User: The target is FliJ, a flagellar export protein from Sulfuriflexus, or possibly one domain of it: MTKSERLKPVAQIAESREREAARIMAEQQQHLEQQIQRLEELRNYRSEYAQRMQDAGCQGIDAGQMVEYGNFIRRLDEGAQFQLQKIEEARRLLDIRTREWRALHTKTEALNKVVDRFQNNERHLSDRREQNENDERAQYRRRDFHDK
The starting minibinder is: PSAEEVREALESGRRSLRTTPDTPAQREKKRDLTLLVEQLERSNDERMKEITIYLIKLIMEMMQ

In silico complex, binder last:
């Protein structure tokens, strides 16, 4: 069994691990993007509610509804702070997954380069053996002519 | 939001109110959740329903 044949399964395992790490990293990136979008939505909702409260005050809505809207506005600010914390956590986790992927990618590239080098060397040596064997057979055939 | 989304949010919110202990740390969040559930029940505005459902889910996450 050649060196390349023994090493190729190791490289294939590294490739599989790299692909899995890339998938996990992509899922974490999507999660981060979703959390950022949720914060943007919350900020847009807050602006919308602030405008609606101003308009409703001009149209004389009842006092109970005004209190409920005020409580909503305050809770949206608390929600925004909570959402910012979730974004920071998601960014930290993405950084971790990115580093994990990068390490595996580097290992996969290194292993593939070694396999390629072994295959090229083995092909070169095989070609030399075939040429030597052909030359030896031709020499053997000439010798048979002479002995007879 | 769909009628099923509204019903699910209401049921989830009510369940969280029943199952979460009434500690000082959770009391304010439970009050907020109660107000949000009531608002969702009364809301006729599709946009308001959407925002209220989002906030219900957010408060429930903070309670965990």
What is the site like?

Reply: It is helical, with aromatic and aliphatic target residues such as Leu42, Tyr45, Tyr49, Phe72 and Phe82 among charged ones such as Arg38, Arg52, Arg75 and Glu78. All structures and binding outcomes here are computed predictions, not measurements.

User: In which direction does Met48→Phe, in the binder's third helix, push binding?

Reply: Nowhere; predicted binding stays put. Methionine rests against the target's Tyr49. The ring keeps that contact and adds Arg52, with no evident benefit, so Met48 stays.

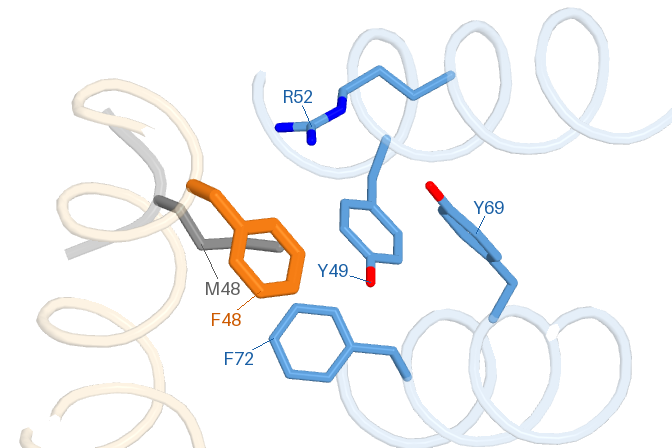
Met48→Phe near the target's Tyr49, Arg52, Tyr69 and Phe72, with the old side chain gray, the new one orange and target residues blue. These views use one predicted model apiece and draw its polar contacts as dashes; some don't hold up in repeat predictions, and the text doesn't count them.

User: Does Leu58→Asp, further along that helix, help or hurt?

Reply: It hurts predicted binding badly. Leucine lies against the target's Gly79 and Phe82, whereas the aspartate variant cannot be placed reliably. Burying a charge on this nonpolar patch is probably too costly.

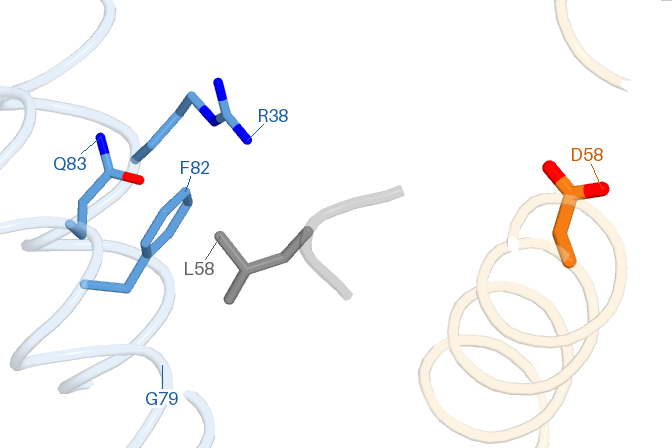
Leu58→Asp laid onto the parent's pose, near the target's Arg38, Gly79, Phe82 and Gln83.

User: How does Leu35→Ala, in the second helix, affect recognition of the target?

Reply: Predicted recognition improves greatly. Leucine has no stable target contact, and alanine only grazes the target's Arg75, but the binder's Ile51 now reaches the target's Phe72. Removing bulk may let the helices seat better. This becomes the parent sequence.

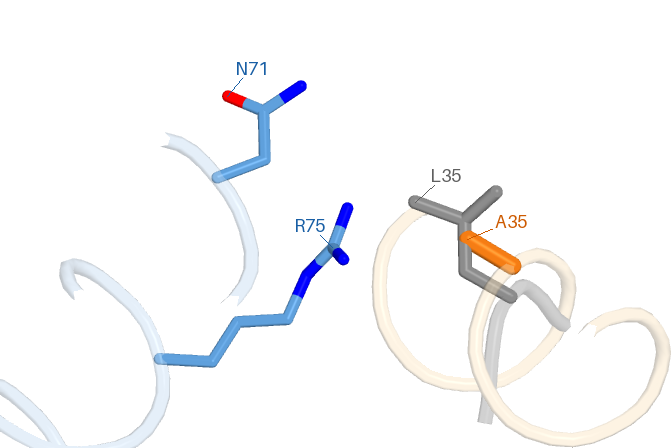
Leu35→Ala near the target's Asn71 and Arg75.

User: If Met62→Ile were made, near the end of the third helix, would binding suffer?

Reply: Yes, predicted binding would suffer severely. Either side chain touches the target's Phe82, although the binder's Arg47 loses contact with the target's Arg52. The contacts do not explain so large a drop. Met62 stays.

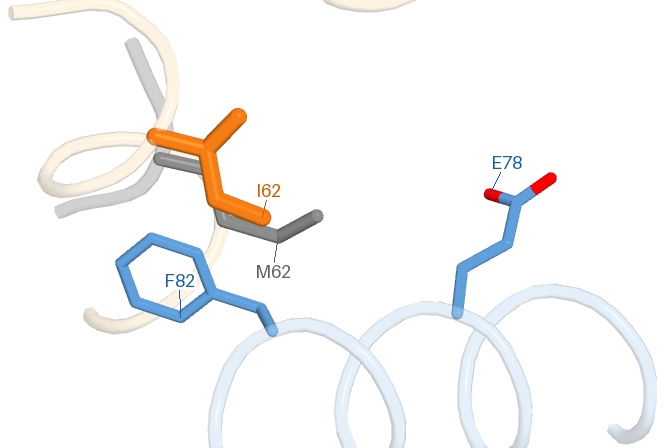
Met62→Ile near the target's Glu78 and Phe82.

User: Do Ser43→Thr in the loop and Tyr54→Phe in the third helix improve complementarity?

Reply: Yes, modelled binding improves. Neither serine nor threonine holds a steady target contact. Phenylalanine gives up tyrosine's hydrogen bond to the backbone of the target's Arg38, keeps Leu42 and Tyr45, and adds Glu41. The hydroxyl seems dispensable, but neither replacement can be credited alone. Both join the parent sequence.

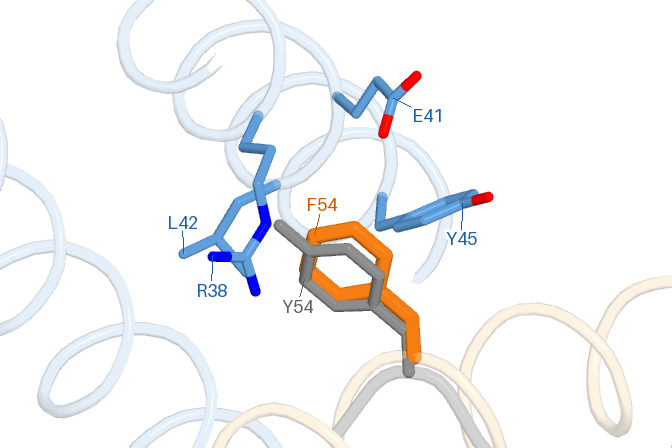
Tyr54→Phe near the target's Arg38, Glu41, Leu42 and Tyr45.

User: Claim: the Asp32→Phe variant, altered in the second helix, and the parent sequence bind about equally. True or false?

Reply: False; the variant is predicted to bind better. Aspartate forms salt bridges with the target's Arg74 and Arg75, but sits near the like-charged Glu78. Phenylalanine spreads across Arg75, Glu78, Gly79 and Phe82. The pose shifts, bringing the binder's Lys29 against the target's Phe82 and the binder's Thr43 into a hydrogen bond with the target's Glu68. Broader packing and less repulsion plausibly outweigh the lost salt bridges. Phe32 is carried forward.

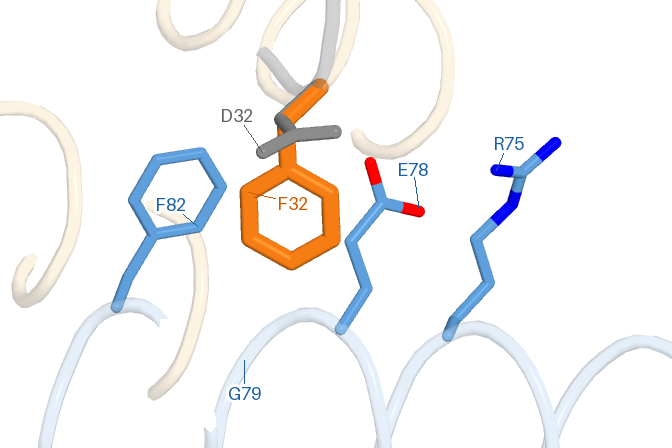
Asp32→Phe with the old binder laid onto the new pose, near the target's Arg75, Glu78, Gly79 and Phe82.

User: Which way do Leu55→Phe and Met62→His, both in the third helix, push binding?

Reply: Sharply downward, in the prediction. Leu55 touches the target's Leu42, and phenylalanine adds Arg75, Leu76 and Gly79. Histidine keeps methionine's contacts with the target's Phe82 and Lys86, drops Gln85 and hydrogen-bonds to Gln83. The binder's Glu61 loses its salt bridge to the target's Lys86. Crowding is possible, but either replacement could be responsible, and neither is kept.

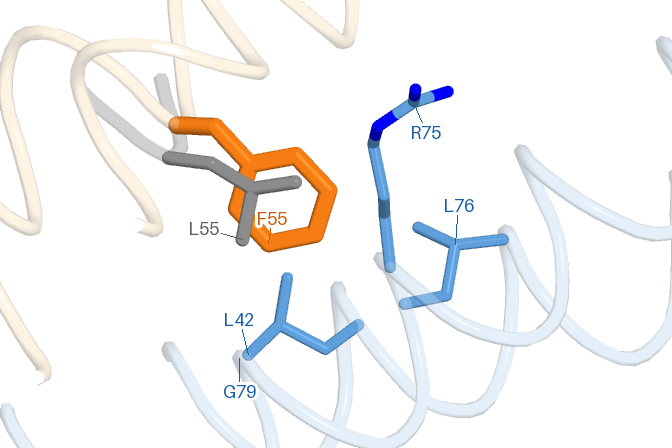
Leu55→Phe near the target's Leu42, Arg75, Leu76 and Gly79.

User: Does Glu61→Ala, late in the third helix, help or hurt?

Reply: Neither, according to the model. Glutamate forms salt bridges with the target's Arg38 and Lys86, while alanine makes no lasting contact. Such charge pairs may barely repay the cost of shedding water. The parent sequence stands.

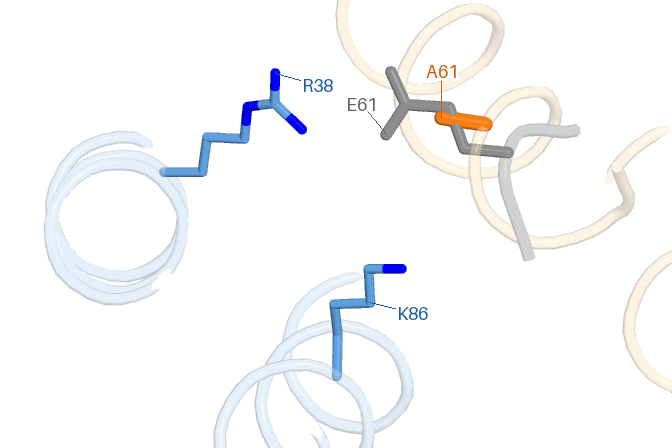
Glu61→Ala near the target's Arg38 and Lys86.

User: Could you help me understand the effect of Glu61→Gln on recognition?

Reply: Predicted recognition looks essentially the same. The neutral amide exchanges the salt bridges for a hydrogen bond to the target's Arg38, again suggesting that the charge is optional. Glu61 stays.

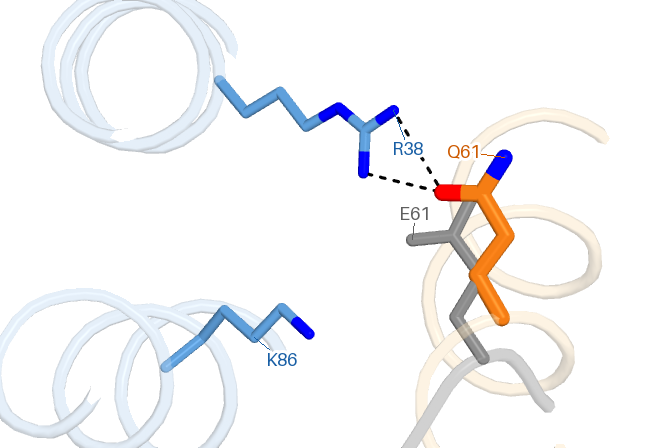
Glu61→Gln near the target's Arg38 and Lys86.

User: If Glu61→Gln and Met62→Ser were made together, would binding suffer?

Reply: No, it is expected to hold steady. Glutamine again hydrogen-bonds to the target's Arg38. Methionine covers the target's Phe82, Gln85 and Lys86, whereas serine just brushes Lys86. The binder's Phe54 and Leu58 gain contacts with the target's Glu41 and Leu42 respectively, which may compensate. The pair is not adopted.

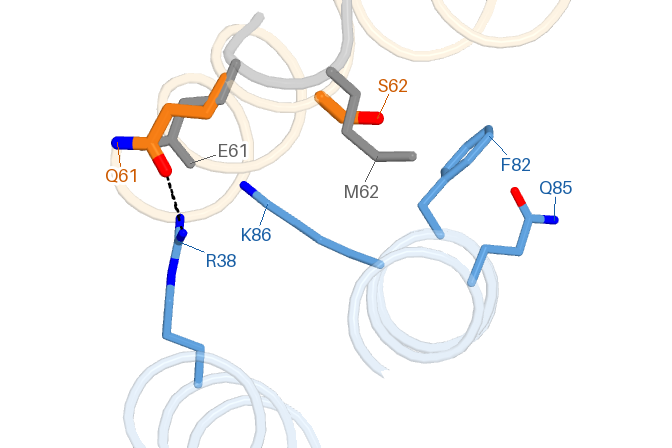
Glu61→Gln and Met62→Ser near the target's Arg38, Phe82, Gln85 and Lys86.

User: Does Ile59→Tyr, in the third helix, improve complementarity?

Reply: No, computed binding worsens greatly. Isoleucine sits against the target's Phe82, while tyrosine instead hydrogen-bonds to Glu78. The binder's Lys29 and Phe32 both lose the target's Phe82, and Phe32 also loses Gly79. The larger side chain seems to disrupt a nonpolar cluster, so Ile59 stays.

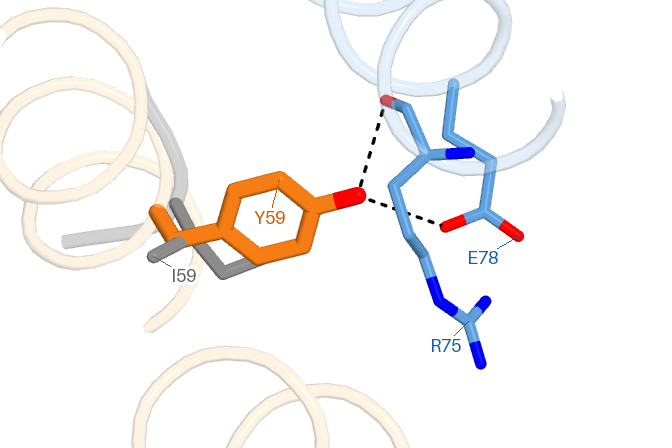
Ile59→Tyr with the old binder laid onto the new pose, near the target's Arg75 and Glu78.

User: Claim: Met62→Ile, made in the present parent sequence, leaves binding about equal. True or false?

Reply: True, the candidate and its parent are predicted to bind about equally. Isoleucine retains the target's Phe82 and Lys86, losing Gln85. The same replacement was very damaging earlier, so its effect appears to depend on the surrounding sequence and pose. Met62 remains.

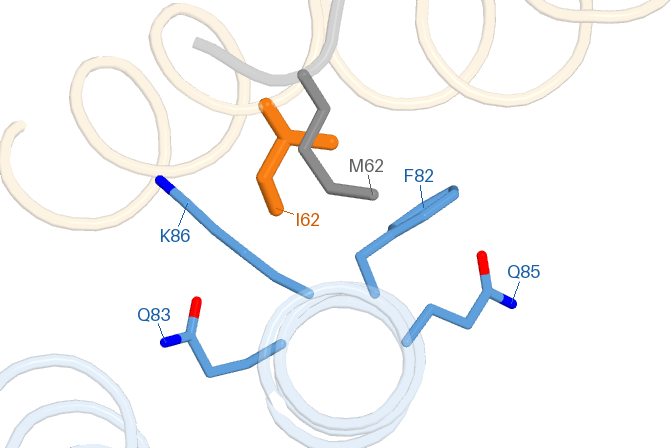
Met62→Ile near the target's Phe82, Gln83, Gln85 and Lys86.

User: In which direction does Glu61→Asp push binding?

Reply: Predicted binding stays level. The shorter acid keeps the salt bridge to the target's Arg38 but not Lys86, fitting this position's tolerance so far. The parent sequence is unchanged.

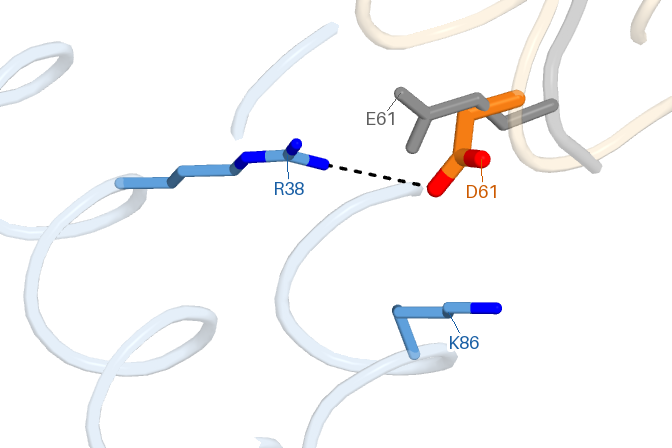
Glu61→Asp near the target's Arg38 and Lys86.

User: Does Phe54→Trp help or hurt?

Reply: Neither, in the prediction. Tryptophan keeps phenylalanine's contacts with the target's Arg38, Leu42 and Tyr45 and adds Glu41, while the binder's Leu55 loses the target's Leu42. There seems to be room for a larger ring but no reward, so Phe54 stays.

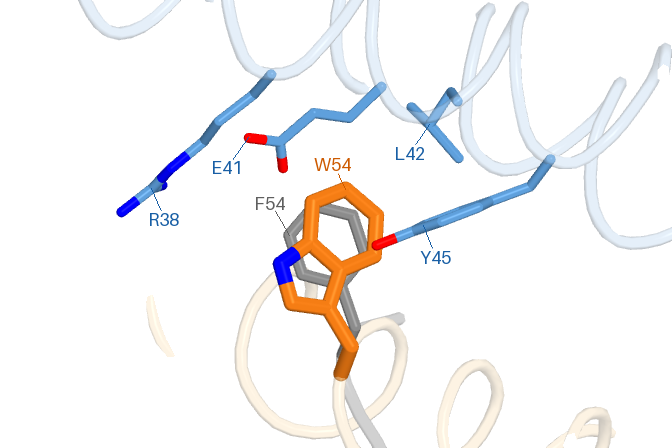
Phe54→Trp near the target's Arg38, Glu41, Leu42 and Tyr45.

User: I wonder how Leu55→Asp affects recognition.

Reply: Predicted recognition suffers heavily. Leucine meets the target's Leu42, but with aspartate the model finds no dependable binding arrangement. A carboxylate probably fits poorly in these greasy surroundings. Leu55 is retained.

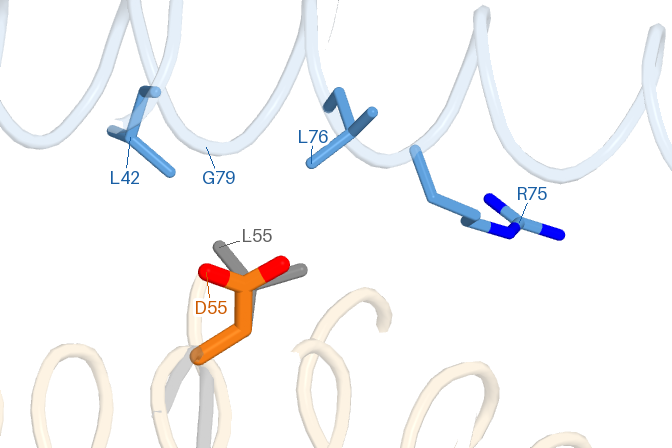
Leu55→Asp laid onto the parent's pose, near the target's Leu42, Arg75, Leu76 and Gly79.

User: If Leu58→Lys were made, would binding suffer?

Reply: Yes, a large loss is predicted. Leucine now lies against the target's Gln83, whereas lysine finds no steady partner. The pose moves, and the binder's Asp45 loses its hold on the target's Tyr49. Given the aspartate result, this position appears to reject either charge. Leu58 stays.

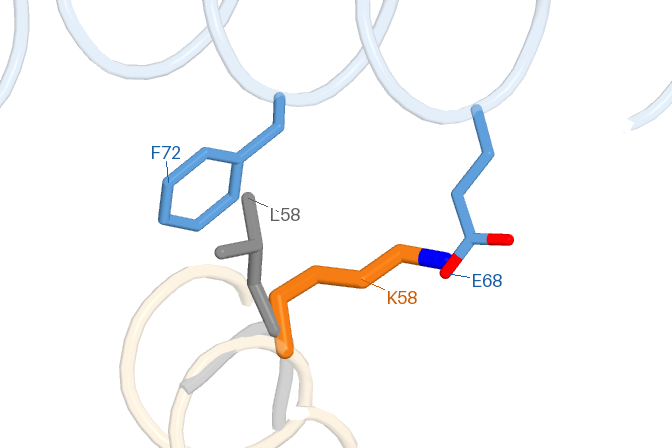
Leu58→Lys with the old binder laid onto the new pose, shown with the target's Glu68 and Phe72.

User: Do Glu28→Lys in the second helix and Asp45→Glu in the loop improve complementarity?

Reply: No, modelled binding is unchanged. Either residue at position 28 only skims the target's Phe82. Glu45 preserves aspartate's hydrogen bond to the target's Tyr49 and salt bridge with Arg52. It adds a hydrogen bond to Tyr69, but the binder's Thr43 loses its bond to the target's Glu68, perhaps an even trade. Neither replacement is kept.

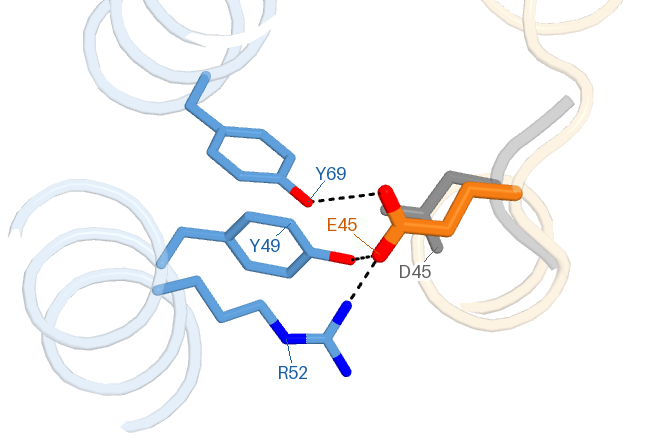
Asp45→Glu near the target's Tyr49, Arg52 and Tyr69.

User: Which design is best overall?

Reply: The one carrying Asp32→Phe, Leu35→Ala, Ser43→Thr and Tyr54→Phe. It has a confidently modelled interface and far better predicted binding than the start.
Its sequence is: PSAEEVREALESGRRSLRTTPDTPAQREKKRFLTALVEQLERTNDERMKEITIFLIKLIMEMMQ

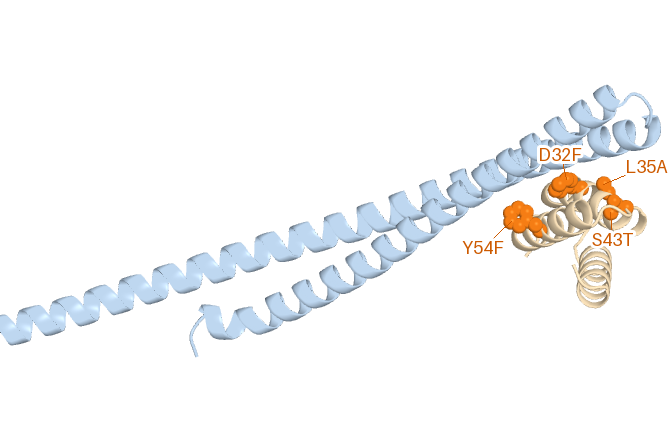
The final complex, with the target pale blue, the binder pale orange and side chains that differ from the start as orange spheres.

User: What does this target want from a binder?

Reply: The predictions favor nonpolar packing along its helices. On the binder's second helix, that means a small residue at 35 and phenylalanine at 32, reaching the target's Gly79 and Phe82. On the third, they favor leucines at 55 and 58, isoleucine at 59, and phenylalanine or tryptophan at 54 against the target's Leu42 and Tyr45.

The binder's Met48 and Ile51 cover the target's Tyr49 and Phe72, and an acid at binder position 45 pairs with the target's Arg52, though the need for these is not established. Binder position 61 is permissive, while 62 depends on context.

The predictions argue against aspartate at 55, either charge at 58, tyrosine at 59, and Phe55 combined with His62. Extra contacts alone are no guarantee of better predicted binding.